# Reshaping a nanobody against an ABM domain protein

A phenylalanine on a strand is the landmark of this site, which also spans nearby helices and loops. The target is an ABM domain-containing protein from Dacrymycetaceae.

Target sequence: MASNPSEIKGTSIHLIAQMTAKPGQAEAILKHLKNVQVNAHSDNEPGCNRYDVVRYEDHFAVIENYSTQGDVDIHMASEQFKAFAAEVESLTVPGTFILKFFGET

Starting nanobody: QVKLEESGGGLVQAGRSLRLSCAASEHFDSFLFIGWFRQAPGKERESVAVIFIKDGSTSYADSVKGRFTISRDNAKKTLYLQMNSLKPEDTAVYYCAALALRGESQFSWGQGTQVTVSS

Predicted structure:
Amino acid sequence: MASNPSEIKGTSIHLIAQMTAKPGQAEAILKHLKNVQVNAHSDNEPGCNRYDVVRYEDHFAVIENYSTQGDVDIHMASEQFKAFAAEVESLTVPGTFILKFFGET
Amino acid sequence: QVKLEESGGGLVQAGRSLRLSCAASEHFDSFLFIGWFRQAPGKERESVAVIFIKDGSTSYADSVKGRFTISRDNAKKTLYLQMNSLKPEDTAVYYCAALALRGESQFSWGQGTQVTVSS
């Protein structure tokens, strides 16, 4: 897998984000991810083609697609994403917040 | 792996100032963010201040807003925390941490530096 979105060349960028909530923090994570999703689906992110929040118990994943590296940059600069990123350490089990990047085949 | 090394901690009287430094082993351009975290005795580690690298925006914990300032020197690969108007409740081990976009977006942590604020 690619570990940096800039390594993906000539295709759209797929992102799989994963995380496990600390005990009692799953709803806070869900609220953050839903806030990020609302903005990602809006006209603020025209290059976000997919942002699906999925869950099993305290385990979350987000399935994402962006047209270009610049669209990933717009997503990660959004206020909703930054608010979540600033709380990731406090909300998630250490070592479980993972971002994986892939190209389209 | 990114290596981070904090310095500048110590014992300081309440109301005084202290400046922490964090030396990074590589340029900041590969990070999503870099910032300061702290852990007081018997408490969970908390975010203090972070810089988001792409747009340079900052985020501060409510308890430090107006008193602490995060900054960086990209050429020296060094992150700073200026801590003014220190209070006993700021007593903690302070850690420098970065979320890199390398690997699986792994956090990298420094060893921590103790800050003790006496009345």

All structures and binding effects here are model predictions, and experiments might disagree. Residues are numbered sequentially along each chain, not by an antibody scheme. Each swap alters one nanobody residue and is judged against the best version so far, the working design.

## 1. Asp55Asn

What happens when Asp55Asn removes a negative charge from CDR2?

Result: Predicted affinity is lower. Asp55 forms a salt bridge with the target's Lys82, which neutral asparagine cannot do. That may explain the drop, though the variant cannot be placed reliably.

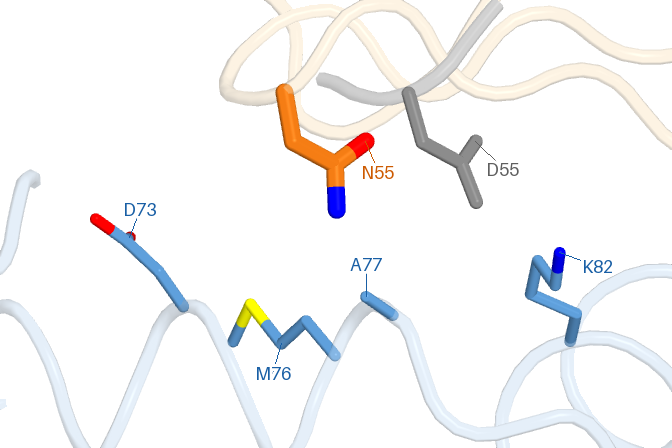
Asp55Asn, with the old side chain gray, the new one orange, and target residues Asp73, Met76, Ala77 and Lys82 blue. The close-ups each come from a single predicted structure, whose polar contacts are dashed; the text follows the consensus of the predictions, so the two can differ.

## 2. Gly103Met

How does CDR3 respond when Gly103Met adds a long side chain?

Result: Predicted affinity increases greatly, and the swap joins the working design. Glycine offers only a backbone hydrogen bond to the target's Ser3. Methionine nestles against target residues Ala2, Ser3, Pro5, Ile8 and Phe101, and positions 103 and 105 gain backbone hydrogen bonds to the target's strand. These gains probably outweigh the loss of some framework packing on the target's Glu89.

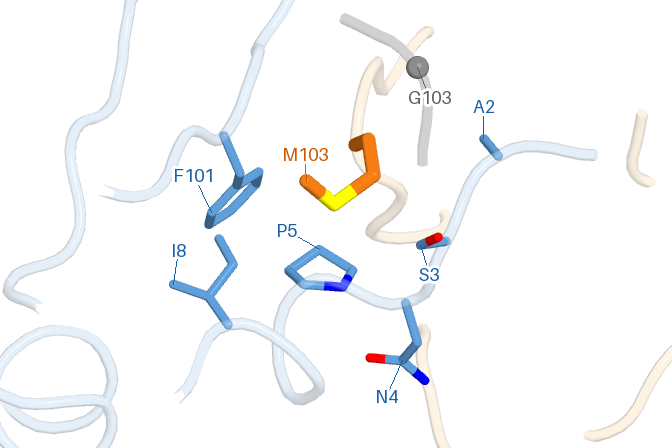
Gly103Met near target residues Ser3, Pro5, Ile8 and Phe101, with the old binder overlaid on the new pose.

## 3. Phe52Leu

Can leucine stand in for a CDR2 ring, as in Phe52Leu?

Result: The swap is predicted to be strongly deleterious. Phenylalanine rests on the target's Lys82 and Ala85, while leucine reaches only Lys82, suggesting poorer coverage of this helix.

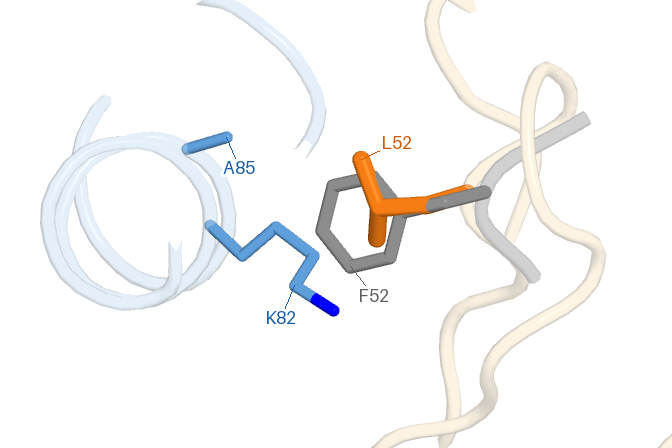
Phe52Leu beside the target's Lys82 and Ala85.

## 4. Phe52Asp

What about Phe52Asp, which puts an acid near a target lysine?

Result: Predicted affinity decreases sharply. No dependable pose emerges, but a short, charged side chain is probably a poor substitute for the ring against the target's Lys82 and Ala85.

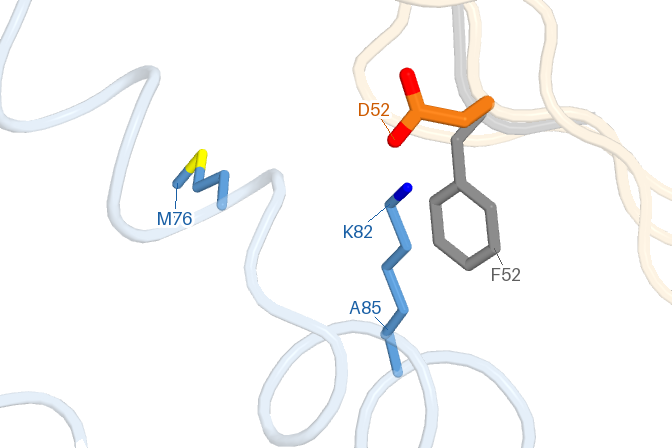
Phe52Asp overlaid on the earlier pose, near the target's Met76, Lys82 and Ala85.

## 5. Phe107Arg

Does CDR3 benefit when Phe107Arg trades a ring for a positive charge?

Result: This is predicted to destabilize the complex. Phenylalanine lies against the target's Val88, Glu89 and Phe97. Arginine forms a salt bridge with Glu89 but leaves both hydrophobic neighbors, apparently an unfavorable exchange.

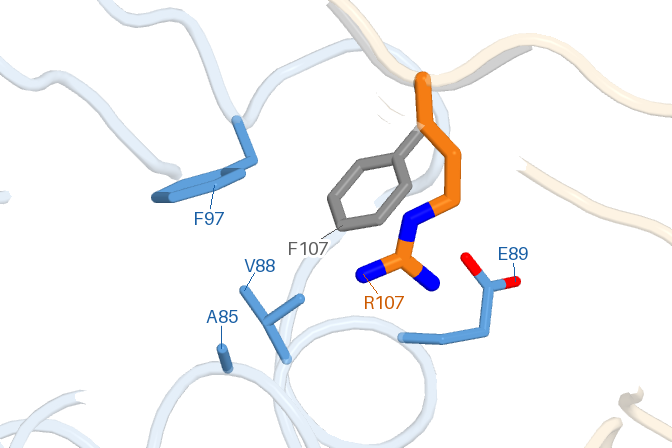
Phe107Arg among target residues Val88, Glu89 and Phe97.

## 6. Arg102Asn

What does the shorter, neutral side chain of Arg102Asn do in CDR3?

Result: Predicted affinity is much lower. Both residues merely graze the target around Ser3, Pro5, Leu99 and Phe101, and the binder's Met103 loses contact with the target's Ala2. These contacts do not explain so large a drop.

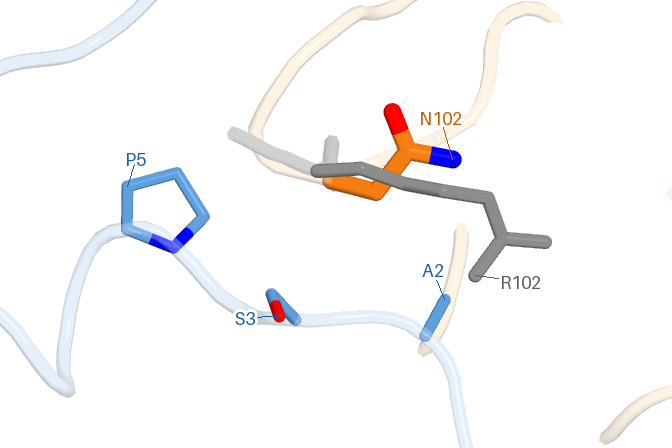
Arg102Asn near the target's Ala2, Ser3 and Pro5.

## 7. Gln106Arg

How does an extra positive charge in CDR3 fare, with Gln106Arg?

Result: Predicted affinity is higher, and the working design takes on Arg106. Both side chains lean on the target's Ile98, so the contacts leave the gain unexplained. The binder's Met103 again parts from the target's Ala2, suggesting that this contact matters little.

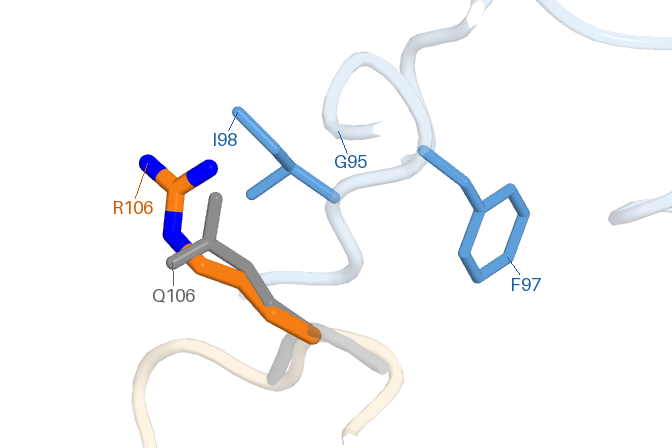
Gln106Arg with target residues Gly95, Phe97 and Ile98.

## 8. Phe107Trp

Is a larger ring welcome in CDR3, as in Phe107Trp?

Result: The swap is predicted to be deleterious. Tryptophan keeps the contacts with the target's Val88, Glu89 and Phe97 and adds a hydrogen bond to Glu89. Its bulk may fit less comfortably, though the contacts reveal no penalty.

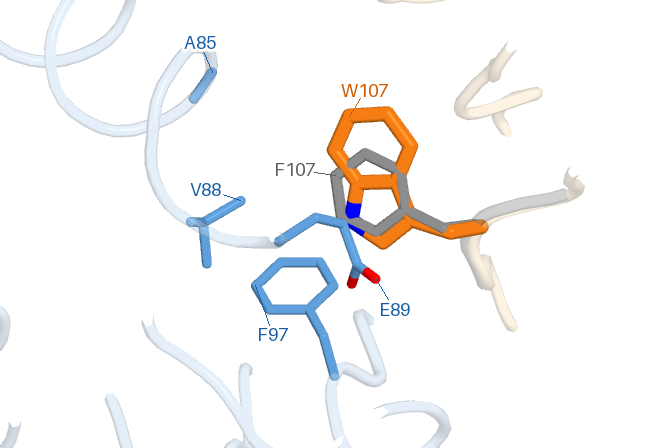
Phe107Trp beside the target's Val88, Glu89 and Phe97.

## 9. Ser105Phe

What follows when Ser105Phe places a ring in the middle of CDR3?

Result: Predicted affinity decreases steeply. Serine pairs its backbone with that of the target's Leu99. Phenylalanine touches target residues Leu99 and Phe101 but loses this hydrogen bond, and the salt bridge from binder Glu44 to target Lys22 also goes. The added bulk may shift the binder.

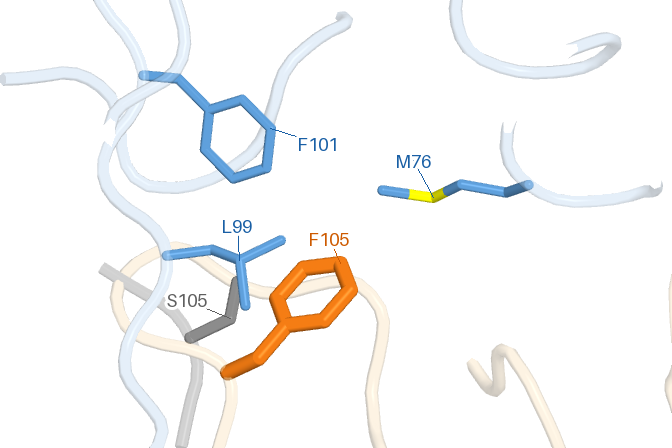
Ser105Phe near target residues Met76, Leu99 and Phe101.

## 10. Ser105Arg

Would the flexible, charged side chain of Ser105Arg suit the same spot?

Result: It is predicted to destabilize the complex severely. The variant's placement is uncertain, but both swaps here suggest that backbone pairing with the target's Leu99 favors a small residue.

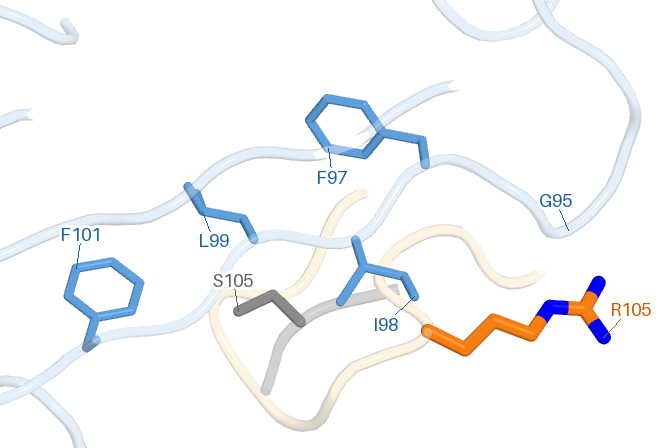
Ser105Arg overlaid on the earlier pose, near the target's Phe97, Ile98, Leu99 and Phe101.

## 11. Arg106Ser

What if Arg106Ser shortens the next CDR3 side chain?

Result: Predicted affinity is lower. Arginine rests on the target's Ile98, whereas serine only brushes Ile98 and Phe97. Reach seems useful here, consistent with arginine also outperforming the shorter glutamine.

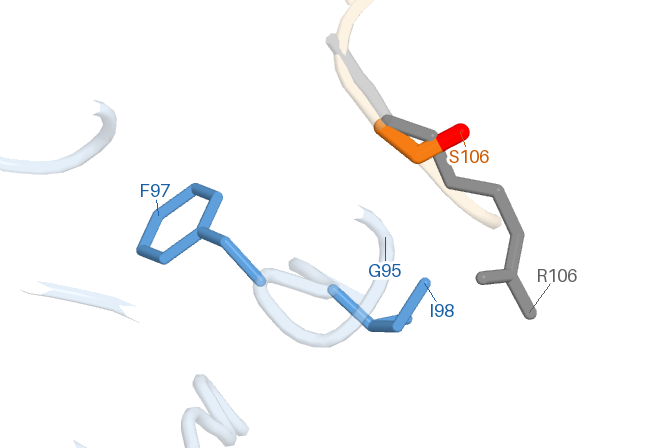
Arg106Ser beside the target's Gly95, Phe97 and Ile98.

## 12. Phe52Thr

How does CDR2 take the small, branched residue of Phe52Thr?

Result: Predicted affinity decreases. Threonine keeps contact with the target's Lys82 but not Ala85, and some CDR3 packing rearranges. All three replacements point to a preference for the broad aromatic ring.

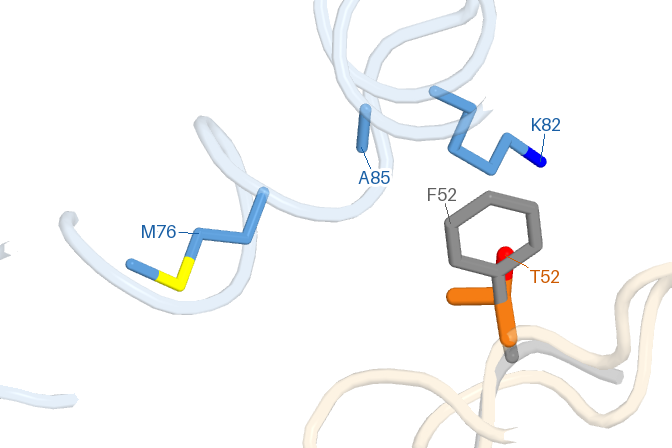
Phe52Thr with target residues Met76, Lys82 and Ala85.

## 13. Glu104Tyr

Can an aromatic residue replace the CDR3 acid, as in Glu104Tyr?

Result: The swap is predicted to be deleterious. Both residues lie against the target's Ile98 and Lys100, but only glutamate forms a salt bridge with that lysine. Losing the charge pair is a plausible cause.

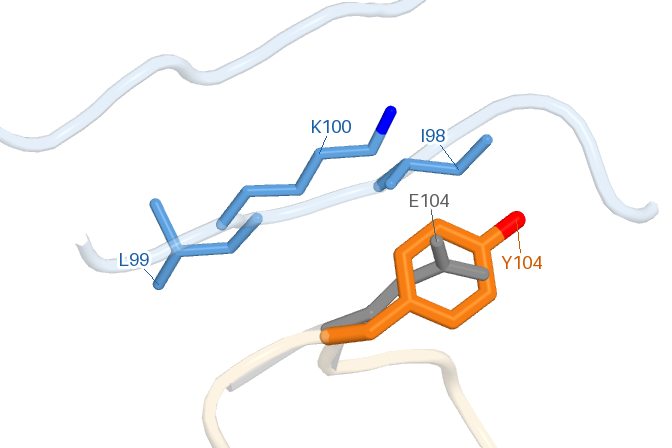
Glu104Tyr near the target's Ile98, Leu99 and Lys100.

## 14. Phe33Leu

What comes of removing a CDR1 ring with Phe33Leu?

Result: It is predicted to be beneficial, and Leu33 enters the working design. By this stage Phe33 scarcely meets the target's Ala85, whereas leucine settles against it. Framework Ser47 also gains a hydrogen bond to the backbone of the target's Ala86, so the smaller residue may allow a closer fit.

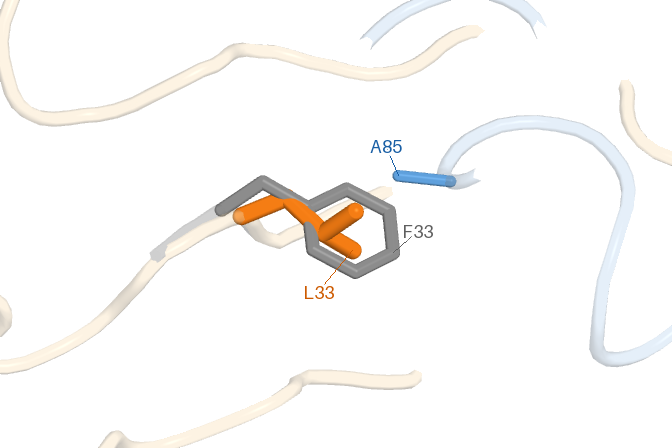
Phe33Leu beside the target's Ala85.

## 15. Lys54Pro

What happens when Lys54Pro puts rigid proline into CDR2?

Result: The swap is predicted to be roughly neutral, and Lys54 stays. Lysine forms a salt bridge with the target's Asp73, while proline makes no lasting contact, and binder Phe52 slips off target Ala85. Neither contact seems essential alone, so Ala85 may not fully explain the preference for Phe52.

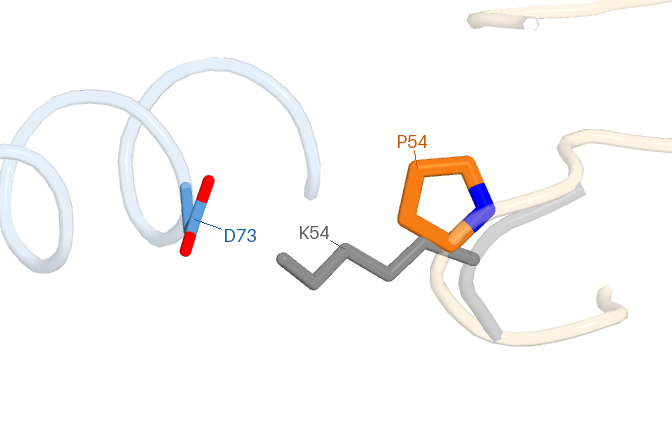
Lys54Pro near the target's Asp73.

## 16. Phe107Ile

Does a branched hydrophobic residue serve in CDR3, with Phe107Ile?

Result: Predicted affinity is lower. Isoleucine touches the target's Glu89 but no longer Val88 or Phe97, and binder residues Ser47 and Trp109 each lose a hydrogen bond. Shape appears to matter as well as hydrophobicity.

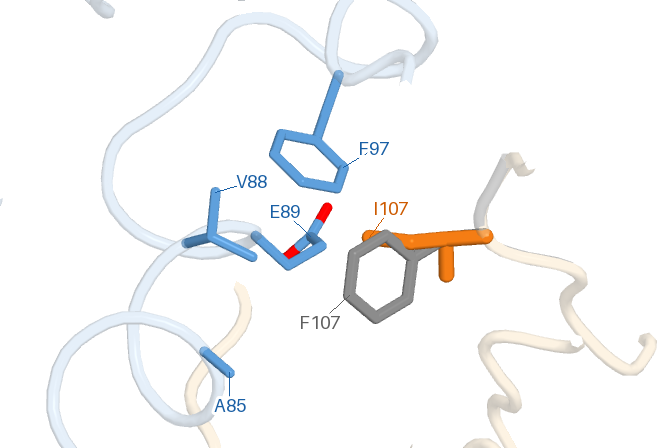
Phe107Ile among target residues Val88, Glu89 and Phe97.

## What this target wants

The best design overall carries Gly103Met, Gln106Arg and Phe33Leu, and its predicted affinity is far higher than the starting nanobody's.

Final nanobody: QVKLEESGGGLVQAGRSLRLSCAASEHFDSFLLIGWFRQAPGKERESVAVIFIKDGSTSYADSVKGRFTISRDNAKKTLYLQMNSLKPEDTAVYYCAALALRMESRFSWGQGTQVTVSS

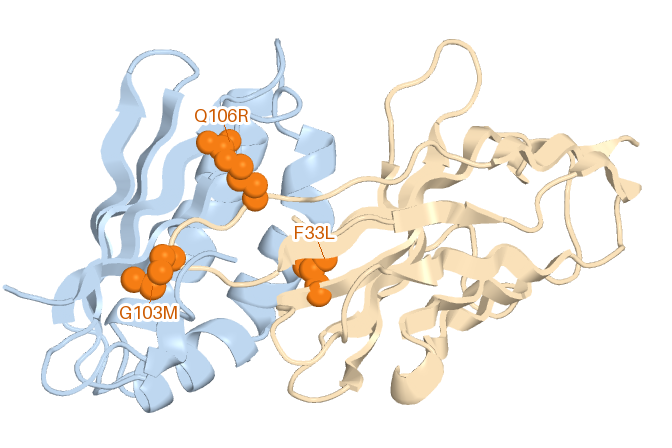
The final complex, with the target pale blue, the binder pale orange, and the side chains changed from the start as orange spheres.

The predictions favor a CDR3 that pairs its backbone with the target's strand at Leu99 and Phe101. Along that loop, they prefer hydrophobic methionine at 103, an acid at 104, small serine at 105 and long arginine at 106. Arg102 is also favored, for reasons the contacts leave open.

Against the target's helices, the predictions favor phenylalanine at binder positions 52 and 107, leucine at 33, and aspartate at 55 facing the target's Lys82. Binder position 54 appears more tolerant. They argue against adding bulk at 105, removing the charges at 55, 102 or 104, and replacing either phenylalanine, even where the replacement offers a new salt bridge or hydrogen bond.